The target is a HIT domain-containing protein from Vibrionaceae: MNTTILETEYFTVSQCNDCDLPGYLIVMYKDHLRELSELPHEAKCQLGVLLSEVESSITKVLAPEKVYCCKFGEAASIIHFHLFPRTVLLSKSFLSIYPEQQGLIHGPLLFDWARDYYKVKVGCFSPNTIAAFNKIKAILSSVGITKASR

The starting design is a 92-residue minibinder: GYSPEDQALIDKLLAEAQAFVDEFDPDMKVEIIELDLPNPTAEGIVVILEGEEEVYVFYVDGGEVMVRIFSTKEEADAYVEQLKAELIAKQQ

The site centers on a target loop containing Cys124 and Phe125, and the helical stretch from Pro127 to Lys137. Binder strand 4 pairs with the loop backbone, while helix 1 and strand 3 put aromatic rings against the helical part. All structures and effects on binding here are computational predictions, not measured in an experiment. Each mutant is built on and compared with the best design so far, the incumbent.

## Mutant 1: position 16

Helix 1 takes phenylalanine in place of Glu16, which only grazes target Pro127. The modelled interface deteriorates. No reliable bound arrangement emerges, so crowding by the ring is only a possible explanation.

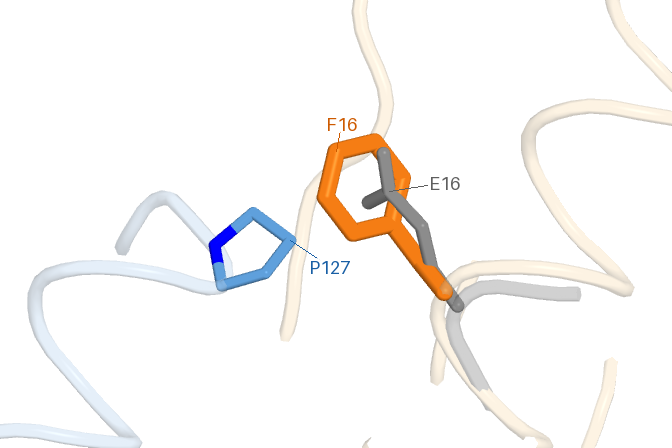
Phenylalanine in place of Glu16 near target Pro127, with the old side chain gray, the new one orange and target residues blue. Here and below, any dashes link polar atoms that lie close in one sampled model; the discussion ignores those that don't recur across predictions.

## Mutant 2: position 66

Tyrosine goes in place of Met66, a strand 4 residue resting on target Cys124 and Phe125. The calculation disfavors it and cannot place the binder with confidence. A rigid ring may follow this loop less well than flexible methionine.

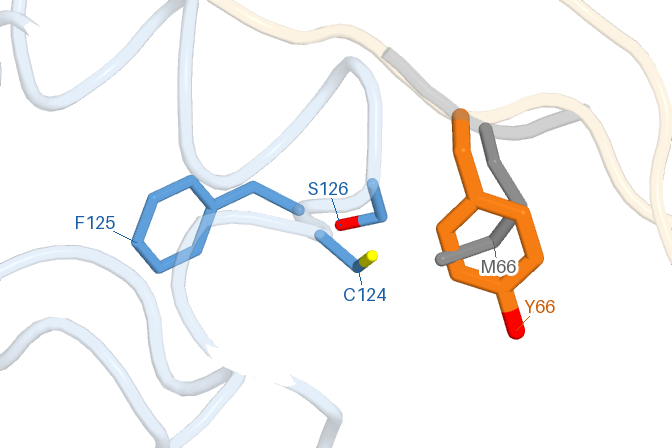
Tyrosine in place of Met66, beside target Cys124, Phe125 and Ser126.

## Mutant 3: positions 24 and 56

This mutant has valine in place of Phe24 and asparagine in place of Tyr56. From helix 1, Phe24 covers target Ala131, Asn134 and Lys135; from strand 3, Tyr56 meets target Ile130. The modelled interface deteriorates sharply, leaving no trustworthy pose. Losing both rings probably strips away much of the packing, though neither replacement can be blamed individually.

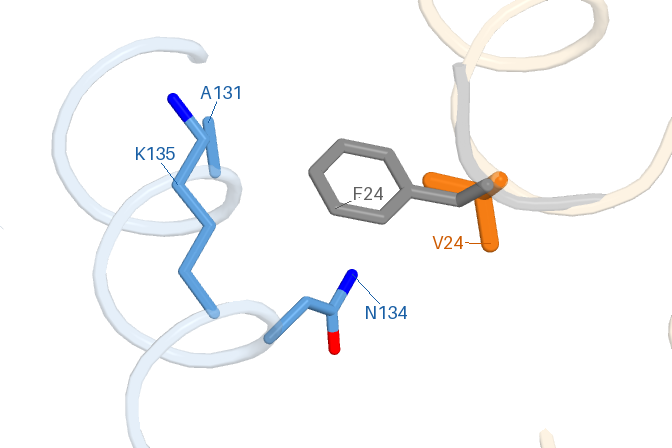
Valine in place of Phe24, overlaid on the incumbent's pose, with target Ala131, Asn134 and Lys135.

## Mutant 4: positions 24 and 58

Asparagine in place of Phe24 comes with methionine in place of Phe58. The first ring lies on target Ala131, Asn134 and Lys135, and the second, in strand 3, just brushes target Pro127. The pair is disfavored by the calculation, and its geometry is uncertain. Both mutants lacking Phe24 fare poorly, suggesting that this ring matters, but neither tests it alone.

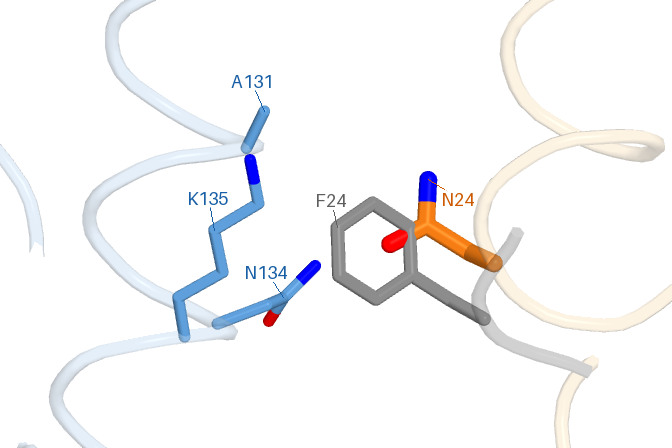
Asparagine in place of Phe24, near target Ala131, Asn134 and Lys135.

## Mutant 5: position 67

Strand 4 receives alanine in place of Val67, which shares a backbone hydrogen bond with target Phe125 and leans on target Pro127 and Ile130. The modelled interface improves greatly, making this the incumbent.

Ala67 keeps the hydrogen bond but gives up that packing, while binder Phe58 now rests on target Pro127 and binder Met66 reaches target Ser126. Valine normally suits a strand, but here its branched side chain may hold the neighboring surfaces apart.

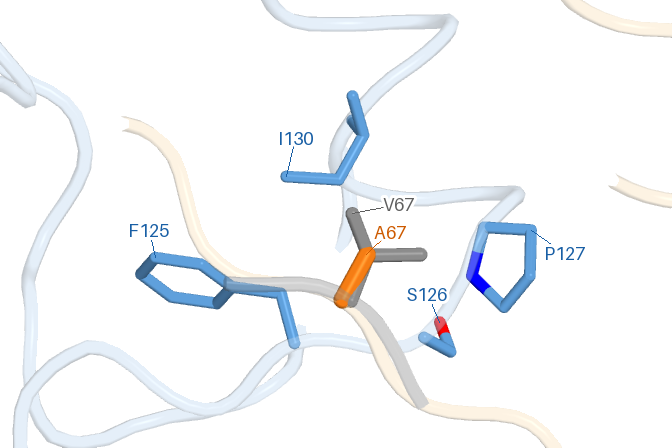
Alanine in place of Val67, with target Phe125, Ser126, Pro127 and Ile130.

## Mutant 6: position 68

Glutamine stands in place of Arg68, a strand 4 residue that hydrogen-bonds to the target's Val122 backbone and lies along its Gly123 and Cys124. The modelled interface is essentially unchanged, and the incumbent stays. Gln68 retains the packing without the hydrogen bond, and binder Met66 loses target Ser126. The arginine's bond apparently adds little.

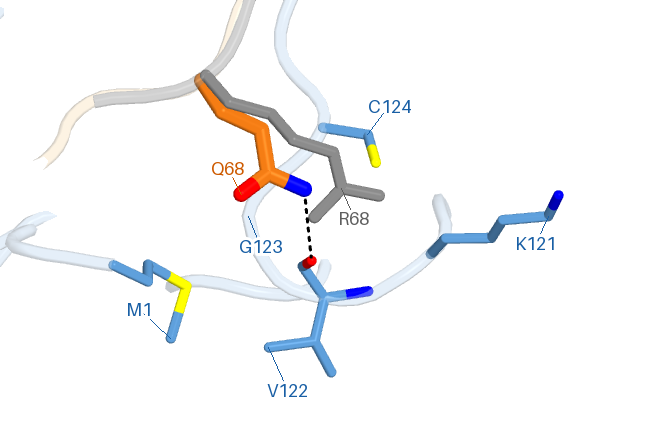
Glutamine in place of Arg68, with target Met1 and Lys121 through Cys124.

## Mutant 7: position 20

The replacement is isoleucine in place of Phe20, whose ring extends from helix 1 onto target Ile130. It is strongly disfavored by the calculation.

Ile20 touches target Ile130 and Ala131, and binder Glu16 gains contact with target Pro127. Farther away, however, binder Phe70 leaves target Met1, and binder Ser71 loses its hydrogen bond to target Asn2. The ring may therefore help set the angle of the whole binder.

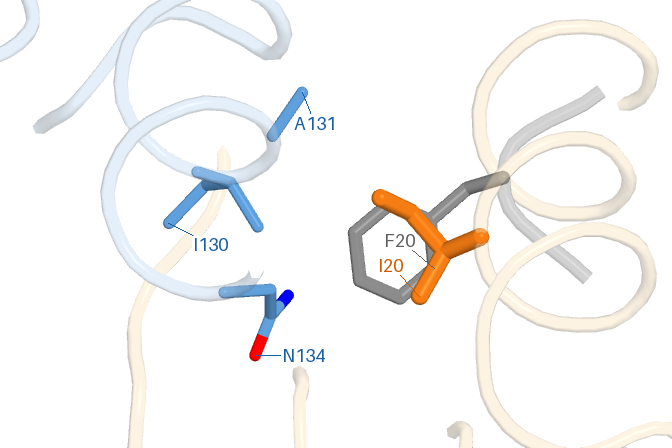
Isoleucine in place of Phe20, facing target Ile130, Ala131 and Asn134.

## Mutant 8: position 58

Strand 3 gets tyrosine in place of Phe58, which sits against target Pro127. The calculation favors this mutant, and it becomes the incumbent. Tyr58 keeps the proline contact, and binder Glu16 now packs there too. No hydrogen bond to the target appears for the added hydroxyl, so the contacts explain the gain only partly.

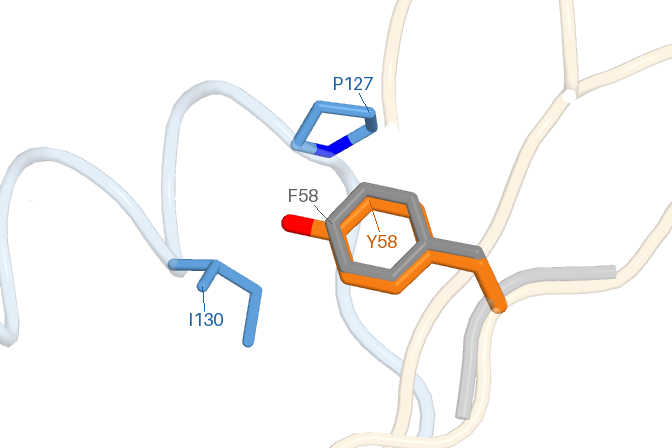
Tyrosine in place of Phe58, beside target Pro127 and Ile130.

## Mutant 9: positions 16 and 68

Alanine in place of Glu16 accompanies serine in place of Arg68. The glutamate touches target Pro127; the arginine contacts target Gly123, Cys124 and the Val122 backbone. The modelled interface improves, and both replacements pass into the new incumbent.

Ala16 hardly reaches the proline, while Ser68 meets target Met1 and hydrogen-bonds to the backbone of target Gly123. Binder Tyr59 gains packing with target Cys124, binder Tyr79 with target Met1, and binder Glu86 forms a salt bridge with target Lys121. Shorter side chains may let the target loops settle closer, but the credit cannot be divided.

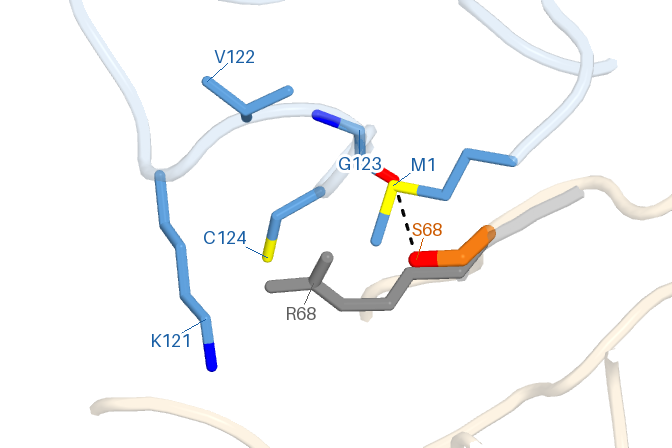
Serine in place of Arg68, with target Met1 and Lys121 through Cys124.

## Mutant 10: position 71

A binder loop takes lysine in place of Ser71, the hydrogen-bond partner of target Asn2. The calculation has no real preference, so the incumbent remains. Lys71 lies against the asparagine instead, perhaps an even trade for the bond.

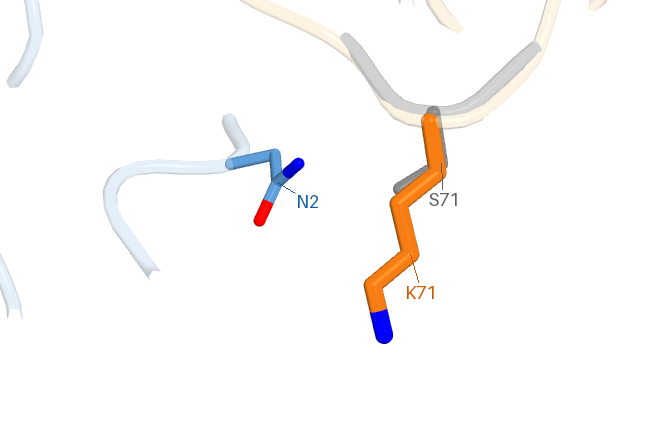
Lysine in place of Ser71, next to target Asn2.

## Mutant 11: position 16

Here methionine is in place of Ala16, which scarcely contacts target Pro127. The modelled interface deteriorates, even though Met16 does pack against the proline. That contact does not explain the loss, but together with the phenylalanine result it suggests that bulky hydrophobic residues suit this position poorly.

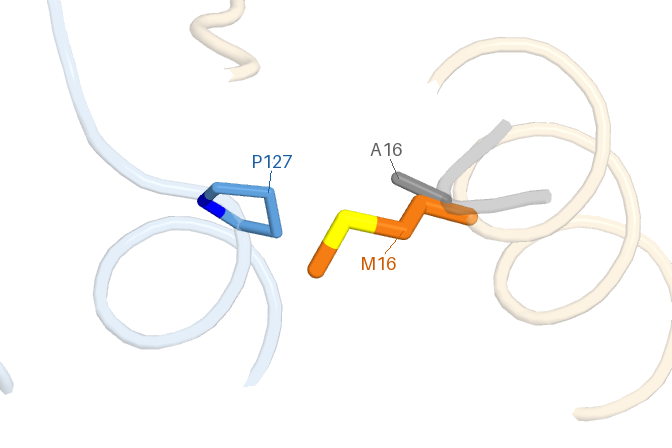
Methionine in place of Ala16, near target Pro127.

## Mutant 12: position 65

Tryptophan goes in place of Val65, which meets target Pro127 from strand 4. The calculation heavily disfavors it and yields no dependable pose. The indole is plausibly too large for the space beside the proline.

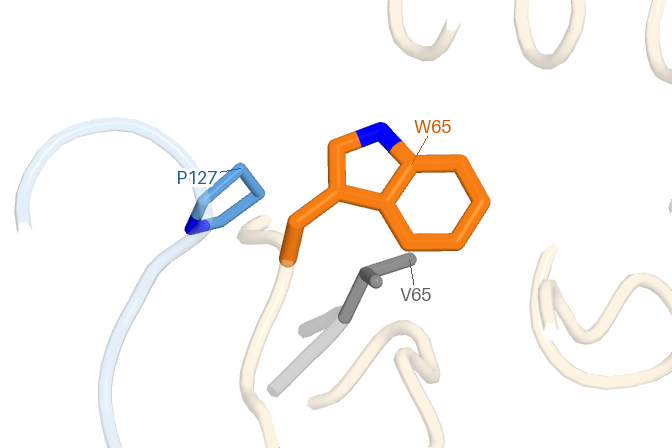
Tryptophan in place of Val65, beside target Pro127.

## Mutant 13: position 67

This mutant carries glutamine in place of Ala67, which in the incumbent bonds to the backbone of target Phe125 and also touches target Ile130. The modelled interface deteriorates severely, and the new contacts cannot be assigned. Alanine's advantage over both valine and glutamine points to a shortage of room.

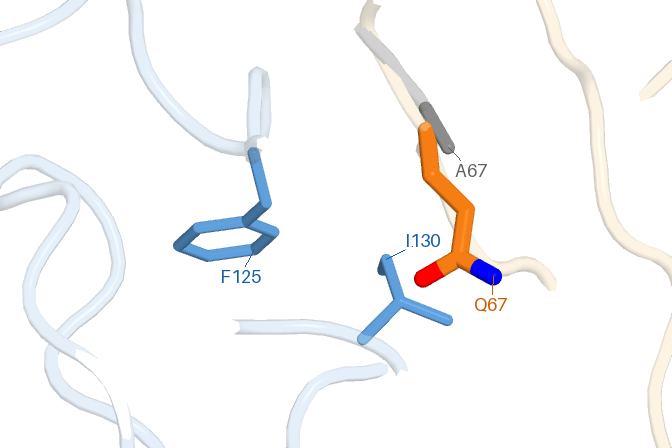
Glutamine in place of Ala67, superimposed on the incumbent's pose, with target Phe125 and Ile130.

## Mutant 14: positions 66 and 67

Alanine in place of Met66 is paired with leucine in place of Ala67. The methionine spans target Cys124 through Ser126, and Ala67 contacts target Phe125 and Ile130. The combination is strongly disfavored by the calculation, with no convincing docked structure. Leucine may overfill position 67 while position 66 loses packing, but the effects are not separated.

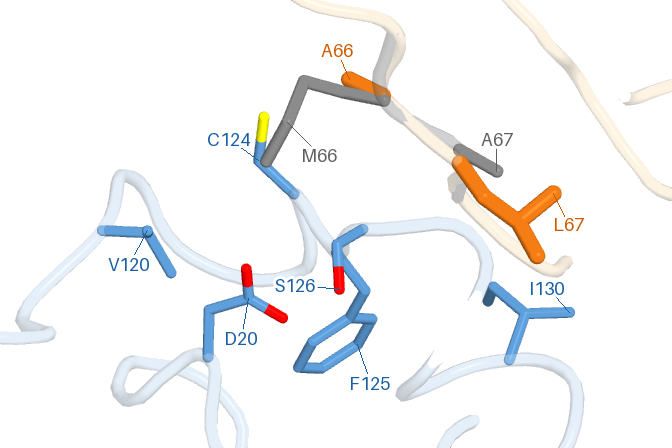
Alanine in place of Met66 and leucine in place of Ala67, overlaid on the incumbent's pose, with target Cys124 through Ser126 and Ile130.

## Mutant 15: positions 59 and 71

Phenylalanine in place of Tyr59 joins lysine in place of Ser71. The strand 3 tyrosine rests on target Cys124, and the serine hydrogen-bonds to target Asn2. The modelled interface holds about level, and neither replacement is kept. Phe59 and Lys71 pack against those same partners, while binder Met66 slips off target Ser126. The ring at 59 seems sufficient without its hydroxyl.

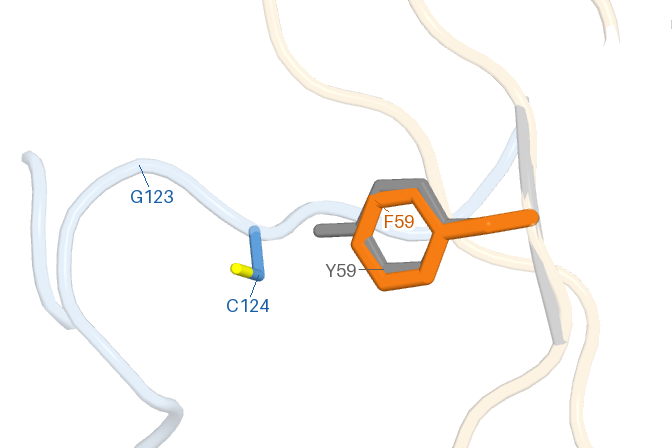
Phenylalanine in place of Tyr59, with target Gly123 and Cys124.

## Mutant 16: positions 59 and 79

Phenylalanine appears in place of both Tyr59, which touches target Cys124, and Tyr79, which reaches target Met1 from helix 2. The calculation rates this about equal to the incumbent, which stays. Both rings keep their partners, although binder Met66 again loses target Ser126. Neither hydroxyl looks important.

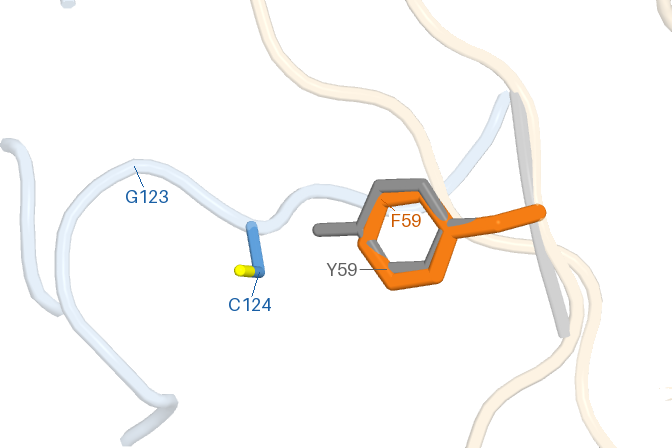
Phenylalanine in place of Tyr59 in this double mutant, near target Gly123 and Cys124.

## Mutant 17: position 66

Glycine goes in place of Met66, which lies across target Cys124, Phe125 and Ser126. The modelled interface deteriorates. Gly66 makes only a glancing contact with target Phe125, so lost packing is the likely cause, perhaps compounded by a more flexible strand.

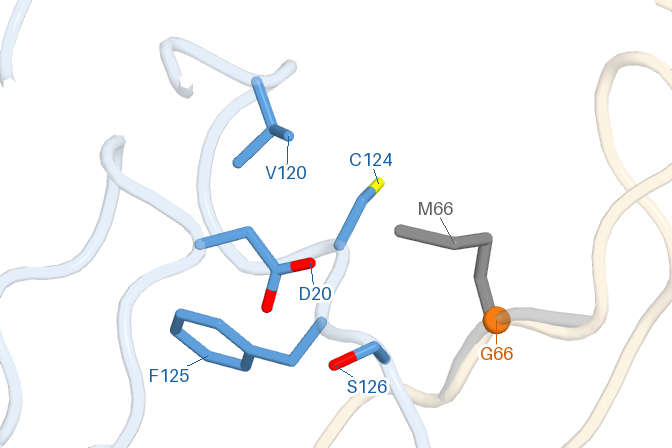
Glycine in place of Met66, with target Asp20, Val120 and Cys124 through Ser126.

## The best design and what the predictions favor

Mutant 9 is the overall best, with a confidently predicted interface that the calculation greatly favors over the start. It carries alanine in place of Glu16, tyrosine in place of Phe58, alanine in place of Val67 and serine in place of Arg68.

Its sequence is: GYSPEDQALIDKLLAAAQAFVDEFDPDMKVEIIELDLPNPTAEGIVVILEGEEEVYVYYVDGGEVMASIFSTKEEADAYVEQLKAELIAKQQ

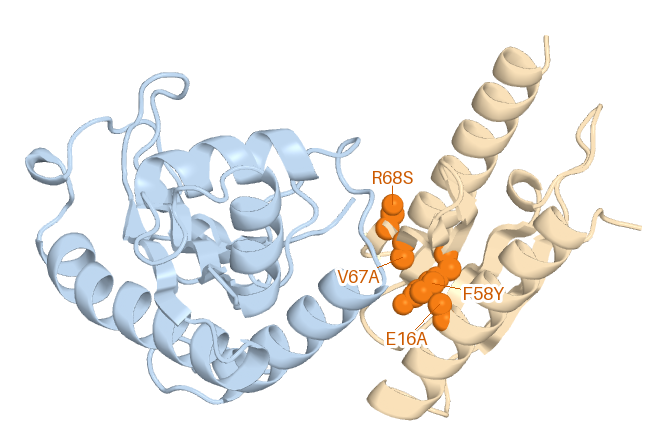
The final complex, with the target pale blue, the binder pale orange and side chains that differ from the start as orange spheres.

The predictions favor a binder whose strand 4 lies close to the target, with backbone hydrogen bonds from Ala67 to target Phe125 and from Ile69 to target Asn2. Along that strand they prefer compact valine at 65, flexible methionine at 66 and, most clearly, small alanine at 67. Serine at 68 and alanine at 16 are favored as a pair.

Against the target helix, the preferred design uses the rings of Phe20, Phe24, Tyr56 and Tyr58, though single replacements support only positions 20 and 58. Binder Glu23, Glu54 and Glu86 form modelled salt bridges with target Lys135, Lys137 and Lys121, respectively, whose value is untested. Binder positions 59 and 79 accept tyrosine or phenylalanine, and 71 accepts serine or lysine.

The calculation argues against larger side chains at binder position 67, tryptophan at 65, bulky hydrophobic residues at 16, glycine or tyrosine at 66, and removal of the rings that face the target helix.